The target was a molybdenum cofactor biosynthesis protein from Actinomycetes, or possibly one domain of it. The site lay along a β-strand and its neighbouring helices and loops, and the binder was a 123-residue nanobody.

Target sequence: MAEKTDTTDLLGRDASHELDDVNEPDDAFLFASEKEQSVQAPRRALVVIVTDHPDDTAQDTSRLAGELLAEADFTVDGAVIVRSKKSKIRQAIETGVVGGVDLVLTIGGTGVGPRDKTPEATRAVLDQMVPGVAQALRSSGQACGAVDACTSRGISGVSGSTVIVNVASSRAAVRDGMATLTPLVHYLVDQLQKSSV

Starting nanobody: DVQLVESGGGLVQPGGSLRLSCAASGFTEEVEAMSWFRQAPGKEREFIGAIRLDDGSTYYADSEKGRFTISRDNSKNTLYLQMNSLRPEDTAVYYCAASEVYVIFFSGFYDYWGQGTLVTVSS

Co-folded model of the target and the binder:
């Protein structure tokens, strides 16, 4: 690692553990780490893919989303592939909410085409809008050149104890979106579990 | 009144083959998919694969690709699971399930279940 740590000009040079013998007697750090792991329950996710073309591409998208969610400490309870019909999209989202998952992630149906219905189906389910997540996805998509992400009509919010987030369907939108949304979703799930402010 | 009845389970030697059947009746137009699951003793129910009813497209769990084949006889409304190269760890109760949405790899979204048929793979 010496050759990669010689670039001291990088903003990301502070991997906090790097500044030395992190595994030695740092009681505050060890205590905080143990406390976080012993208290946190695994977060559960459902993936909903909205497409009128349920082919190998849809299955590949499901696999990609599942891998990225697992890397972000979610357990993926399942994937659902639905045609772009408002009632079917809503039914799939509601099944996740009733099933008690922490995250319902929808992929697709967020454009301006006549068949794009995911935001409308999602709005019918939400108790609270949390537009900051959708904003973050659009901003990050613009920065990485994911055109369908930055023009997405996708929304985000909460129904019961479940966070629901719409993502655009390109691979770039999914990859960038996962990196952007997963820490935000963990934060929101933490808030939903608190008994006080 | 959707009903699913599995059959074809039994004792088979390692390396053998077995074909399970699921007779389905009472489907409404809202049923979109059928699937096979299994549950080994002391384990959680495990997804094997699914078939979409309108176009026959199939999806399989990665662990089962190449050994198991799902097919359907539309004229008899029967779902099949062809299992080849069976191993002792395939011993389980096998369930047929149906759903009003196309669900892959999770049992919690299947609305209708059969009673199961036992497959034992042993010398």
């Amino acid at each position: 690692m010496a050759e990669k740590t010689d670039t001291t000009d990088l903003l990301g040079r502070d991997a906090s553990h790097e500044l030395d013998d992190v595994n030695e007697p740092d009681d505050a750090f060890l205590f905080a780490s143990e406390k976080e792991q012993s208290v946190q329950a695994p977060r559960r996710a459902l993936v909903v893919i909205v497409t009128d073309h349920p082919d190998d591409t849809a299955q590949d998208t499901s696999r990609l989303a599942g891998e990225l969610l697992a890397e972000a400490d979610f357990t993926v309870d399942g994937a659902v592939i639905v045609r772009s019909k408002k009632s079917k999209i809503r039914q799939a989202i509601e099944t996740g909410v009733v099933g008690g998952v922490d995250l319902v992630l929808t992929i697709g149906g967020t454009g301006v085409g006549p068949r794009d219905k995911t935001p409308e189906a999602t709005r019918a389910v939400l108790d609270q809008m949390v537009p900051g997540v959708a904003q973050a996805l659009r901003s990050s998509g613009q920065a990485c050149g994911a055109v369908d992400a930055c023009t997405s009509r996708g929304i985000s919010g909460v129904s019961g104890s479940t966070v629901i987030v719409n993502v655009a369907s390109s691979r770039a939108a999914v990859r960038d979106g996962m990196a952007t949304l997963t820490p935000l979703v963990h934060y929101l799930v933490d808030q939903l579990q608190k008994s006080s402010v | 009144d959707v009903q699913l009845v599995e059959s074809g389970g039994g004792l088979v030697q390692p390396g053998g083959s077995l074909r399970l059947s699921c007779a389905a009746s009472g489907f409404t137009e809202e049923v979109e998919a059928m699937s096979w699951f299994r549950q080994a003793p002391g384990k959680e129910r495990e997804f094997i694969g699914a078939i979409r009813l309108d176009d026959g497209s199939t999806y399989y769990a990665d662990s089962e690709k190449g050994r198991f084949t799902i097919s359907r006889d539309n004229s008899k409304n029967t779902l099949y699971l062809q299992m080849n190269s069976l191993r002792p760890e395939d011993t389980a109760v096998y369930y047929c399930a149906a759903s009003e949405v196309y669900v892959i790899f999770f049992s919690g979204f299947y609305d209708y279940w059969g009673q199961g048929t036992l497959v034992t793979v042993s010398s």

All structures, and every gain, loss or tie in binding, were computed rather than measured. Numbering is sequential along each chain, with no antibody scheme, and residues are the binder's unless labelled as the target's. Each variant was built on and compared with the baseline, the best design up to that point.

V101T+F106T changed two CDR3 residues: V101 rested on target V80 and V82, and F106 on target D77 and G78. For predicted binding, the pair was inconsequential and was not kept. T101 only grazed the target, while T106 hydrogen-bonded to the backbone of target D77, so a loss and a gain may have cancelled.

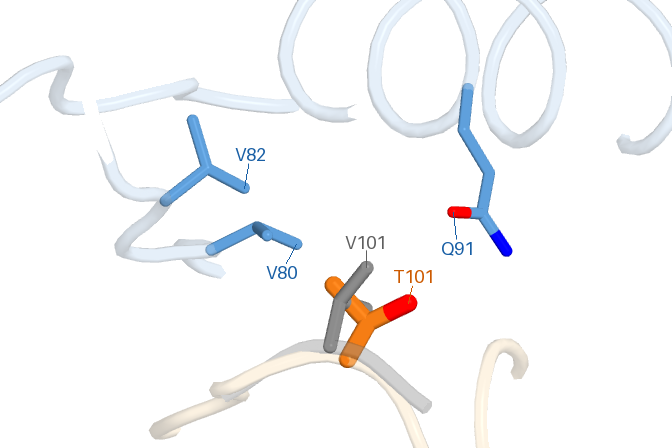
V101T near target V80, V82 and Q91, with the old side chain gray, the new one orange and target residues blue. The close-ups each come from a single predicted structure, whose polar contacts are dashed; a bond that most other predictions lack is treated as absent in the text.

D54Q+I104Y neutralized the salt-bridge partner of target R83 and enlarged a residue lying against target A79 and I81, backbone-bonded to the former. This variant was predicted to bind less tightly than the baseline. It could not be placed reliably, leaving both lost charge and crowding as possible causes.

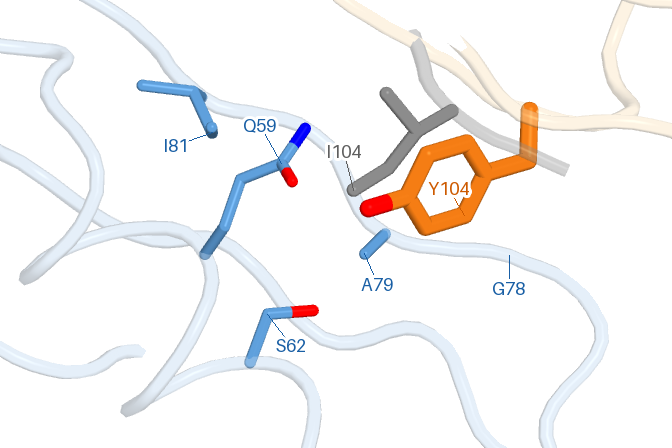
I104Y near target Q59, S62, G78, A79 and I81.

R52K+F106K put lysines at R52, which touched target P54 close to target R83, and at F106, beside target D77. Computed affinity was lower. With no dependable binding geometry, the contacts offered no explanation.

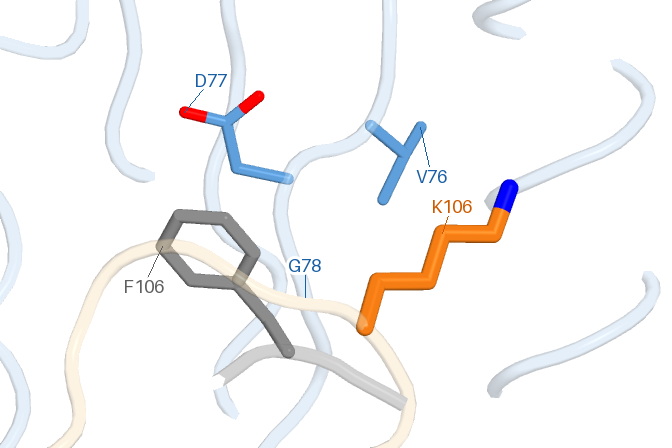
F106K beside target V76, D77 and G78.

F105L+F106S removed two rings that covered target D77 through A79. The prediction was that it might well bind as tightly as the baseline, which stayed in place. L105 made scant contact, S106 and R52 bonded to the backbone at target D77 and I81 respectively, and E100 lost its bond to target K88. Neither ring seemed essential.

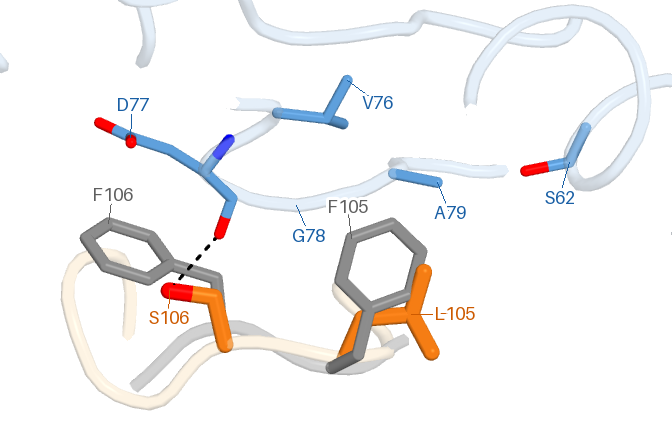
F105L+F106S near target S62 and V76 through A79.

F106N+F109H replaced the ring on target D77 and G78 and another on target L46 and T95. The modelling suggested a nanobody less able to bind. Its placement was uncertain, though histidine may have been too polar for the surface around target L46.

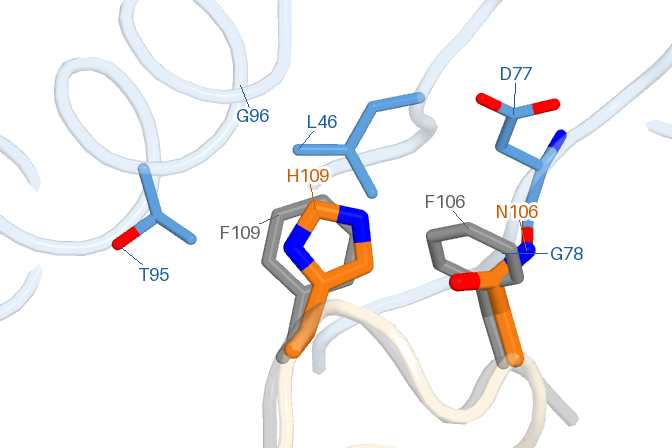
F106N+F109H laid onto the earlier pose, near target L46, D77, G78 and T95.

E30R+D54Q+D55T+Y102W altered the acids paired with target K88 and R83, another grazing target P54, and the tyrosine on target I81. Predicted affinity fell, and no trustworthy pose emerged. Removing acids near basic target residues was a plausible cost, inseparable from that of the larger ring.

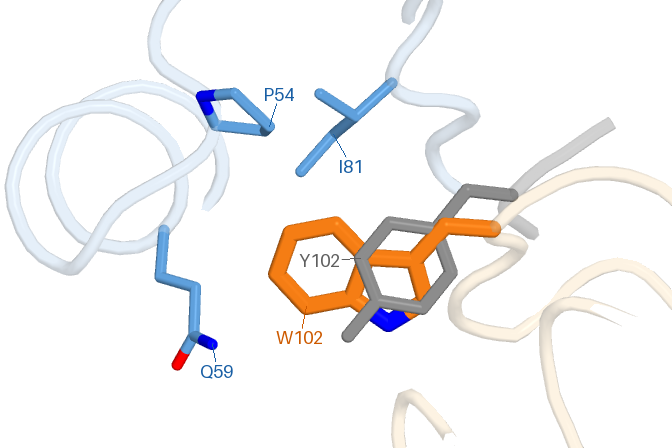
Y102W near target P54, Q59 and I81.

D54E+V101L+F105G+F109Y lengthened the acid at target R83 and the side chain on target V80 and V82, removed the ring on target G78 and A79, and added a hydroxyl to the ring on target L46 and T95. For predicted binding, this was highly beneficial, and it became the baseline.

E54 kept the salt bridge, and G105 made no lasting contact. L101 reached from target V80 to the target helix at Q91, A92 and T95, while Y109 retained its packing and hydrogen-bonded to target D77. Broader packing and the new bond probably helped, although no mutation was isolated.

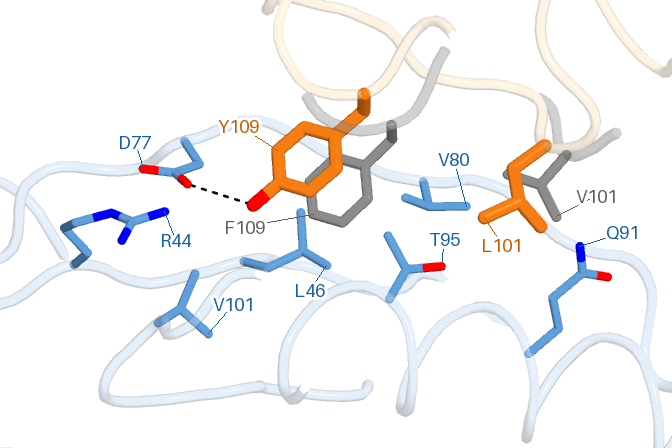
V101L+F109Y near target L46, D77, V80, Q91 and T95.

E30R+Y59I+F106L+Y109R changed a residue grazing target K88, the rings on target Q59 and target V76 through G78, and the new tyrosine. This variant was expected to bind less tightly. R109 formed a salt bridge with target D77 and bonded to the backbone of target T95, but left target L46 and sat near target R44. Lost packing and repulsion may have outweighed those bonds, and L106 also covered less of the target.

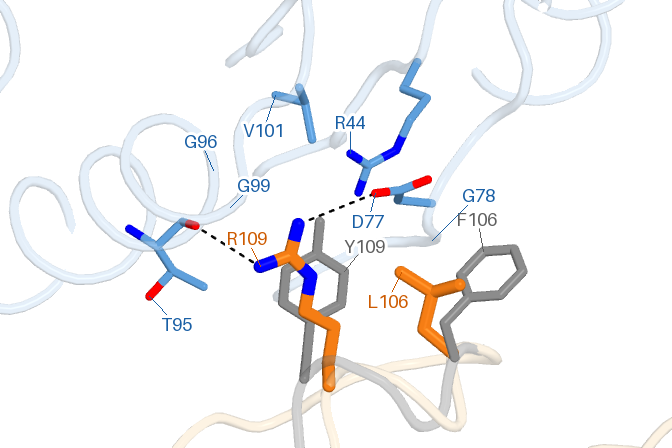
F106L+Y109R near target R44, D77, G78 and T95.

V103I+F106N enlarged a valine that only brushed target A79 and V80 and replaced the ring on target V76 through G78. Computed affinity was higher, and both mutations were carried forward. I103 settled against target V80 and N106 made a backbone-to-backbone hydrogen bond with target D77, though I104 stopped packing against target A79. CDR3 apparently paired with a longer stretch of target backbone.

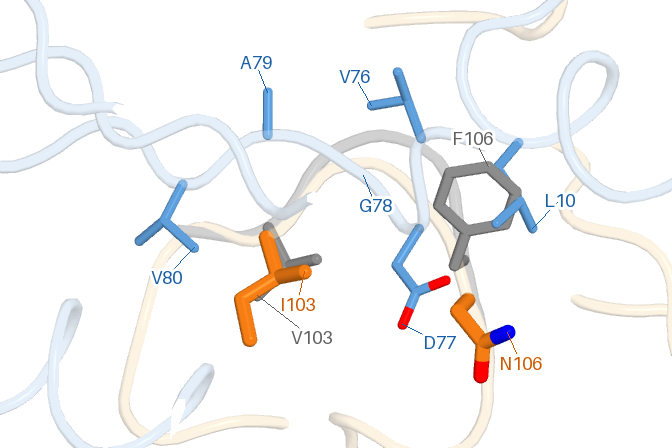
V103I+F106N near target L10 and V76 through V80.

L101T+Y109H changed the leucine on target V80, Q91 and T95 and the tyrosine on target L46, D77 and T95. By prediction, it might well bind far less tightly than the baseline. No reliable complex was found. Both replacements were smaller and more polar, and probably weakened the packing around target T95.

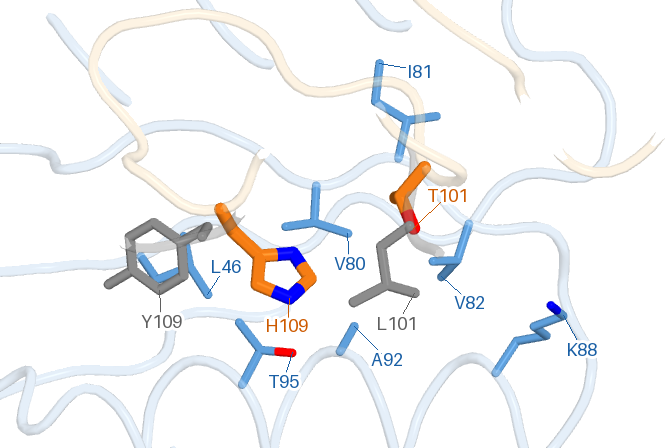
L101T+Y109H near target L46, V80, A92 and T95.

I104A+N106S trimmed two residues whose backbones bonded to target A79 and D77. The nanobody was predicted to be better able to bind, and this became the baseline. Both bonds survived, while CDR2 gained a salt bridge from D55 to target R83 and hydrogen bonds from R52 to the backbone of target I81 and from Y59 to target S62. Smaller side chains may have let CDR2 seat more closely.

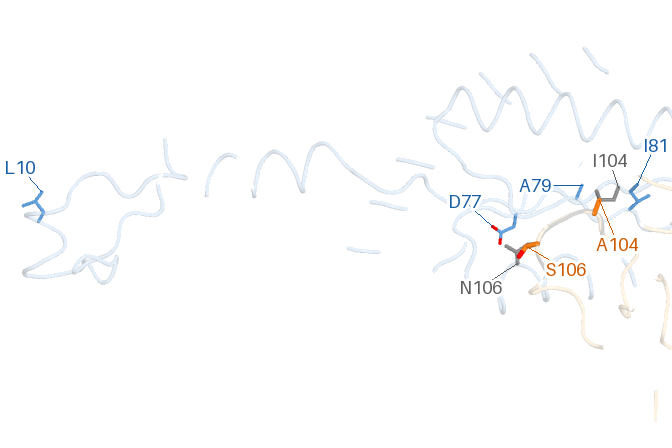
I104A+N106S near target L10, D77, A79 and I81.

S106P+S107P replaced the serine bonded to target D77 and a neighbour with no stable contact. Modelled affinity fell. P106 still touched target D77 but lost the backbone bond, and Y109 came off target L46. Proline's missing amide hydrogen and rigid backbone were likely causes.

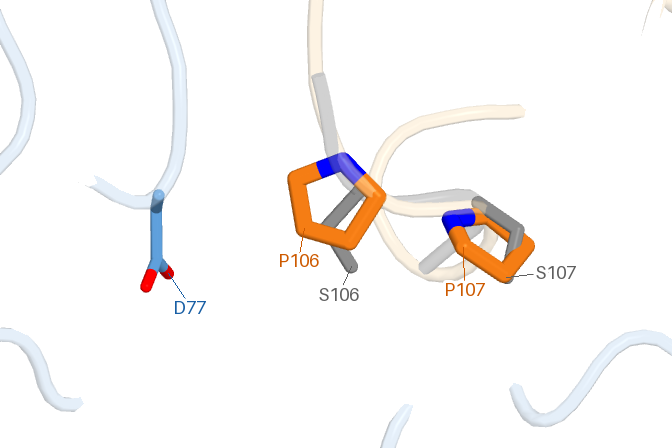
S106P+S107P beside target D77, with the old binder laid onto the new pose.

E54Q+D55Q+I103A+Y109N neutralized both partners of target R83 and shrank the residues on target V80 and on target L46, D77 and T95. For predicted binding, this was very harmful. No pose was convincing, plausibly because charge pairing and nonpolar packing were removed together.

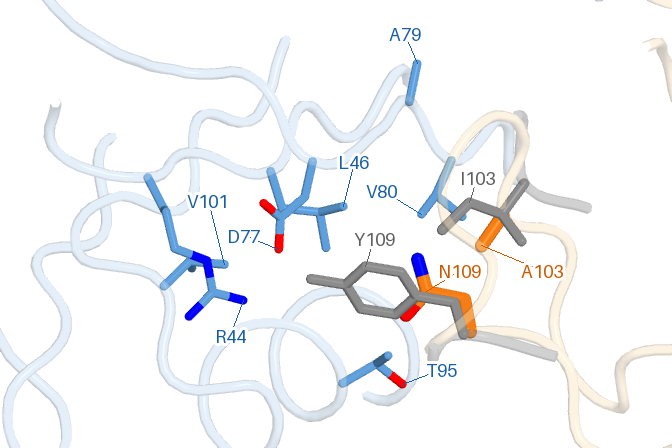
I103A+Y109N laid onto the earlier pose, near target L46, D77, V80 and T95.

R52D+D55S reversed the charge of the residue bonded to the backbone of target I81 and removed one acid paired with target R83. This variant was computed to bind far less tightly. D52 formed its own salt bridge with target R83, but the backbone bond disappeared, the binder shifted and L101 left target T95. Relieving a like-charge pairing apparently did not repay those losses.

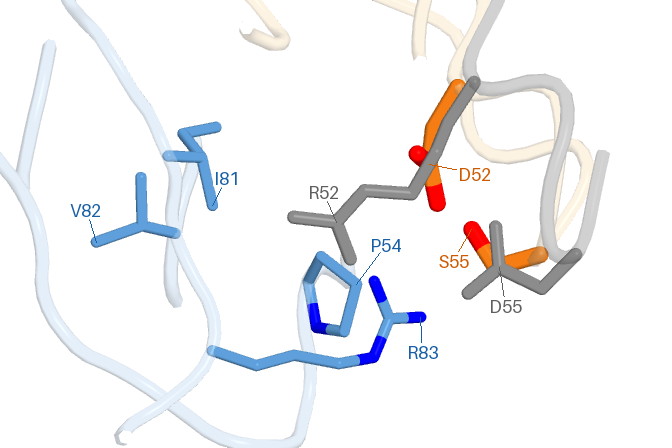
R52D+D55S near target P54, I81, V82 and R83.

S57R+I103W enlarged a serine skimming target P54 and D55 and the isoleucine on target V80. Predicted affinity was much lower. W103 spread over target L46, G78 through V80, and T95, and R57 bonded to the backbone of target P54. However, R52 and Y59 lost contacts with target I81, and D55 lost its salt bridge. The added bulk may have unseated CDR2.

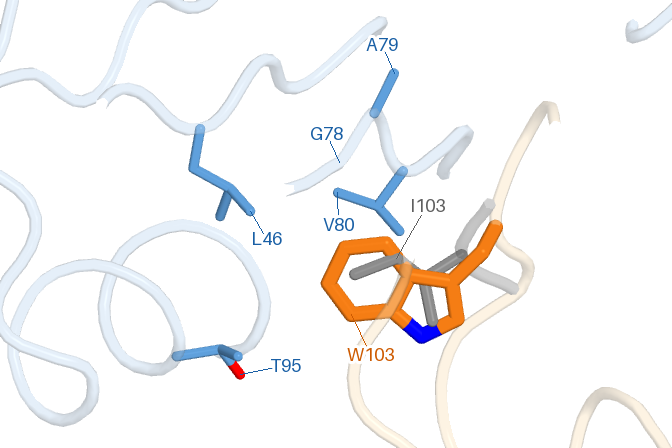
I103W near target L46, G78, A79, V80 and T95.

S57D+Y59F changed the same serine and removed the hydroxyl from a tyrosine that lay on target Q59, S62 and I81 and bonded to target S62. The estimate was that it might well match the baseline in binding, and it was not adopted. D57 met target P54 and F59 added target A79, perhaps offsetting the hydrogen bonds lost at binder positions 52 and 59.

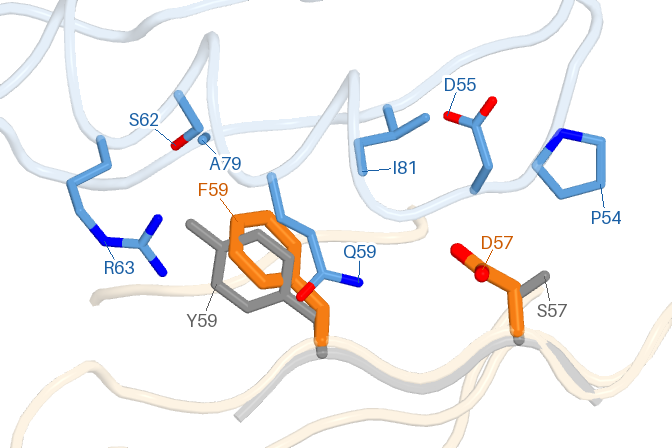
S57D+Y59F near target P54, Q59, S62, A79 and I81.

The best design overall was the baseline established by I104A+N106S. It differed from the start by D54E+V101L+V103I+I104A+F105G+F106S+F109Y and was predicted to bind far better, with a confidently modelled interface.

Final sequence: DVQLVESGGGLVQPGGSLRLSCAASGFTEEVEAMSWFRQAPGKEREFIGAIRLEDGSTYYADSEKGRFTISRDNSKNTLYLQMNSLRPEDTAVYYCAASELYIAGSSGYYDYWGQGTLVTVSS

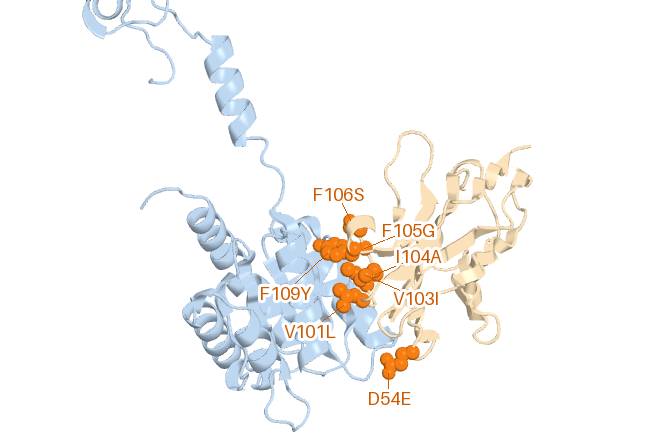
The final complex, with the target pale blue, the binder pale orange and side chains that differ from the start as orange spheres.

The predictions favored a CDR3 whose backbone at 102, 104 and 106 paired with target I81, A79 and D77, with small residues at 104 through 106. Packing came from medium-sized aliphatic side chains at 101 and 103 around target V80, and from a tyrosine at 109 that covered target L46 and T95 while bonding to target D77. In CDR2, they favored arginine at 52, acids at 54 and 55 facing target R83, and an aromatic ring at 59. E32 and D62 formed salt bridges with target K88 and R63 but were never varied.

The predictions argued against neutralizing the CDR2 acids, replacing R52, large aromatics at 103 or 104, prolines at 106 and 107, and histidine, asparagine or arginine at 109. Every variant combined mutations, so these preferences remained inferences for any single position.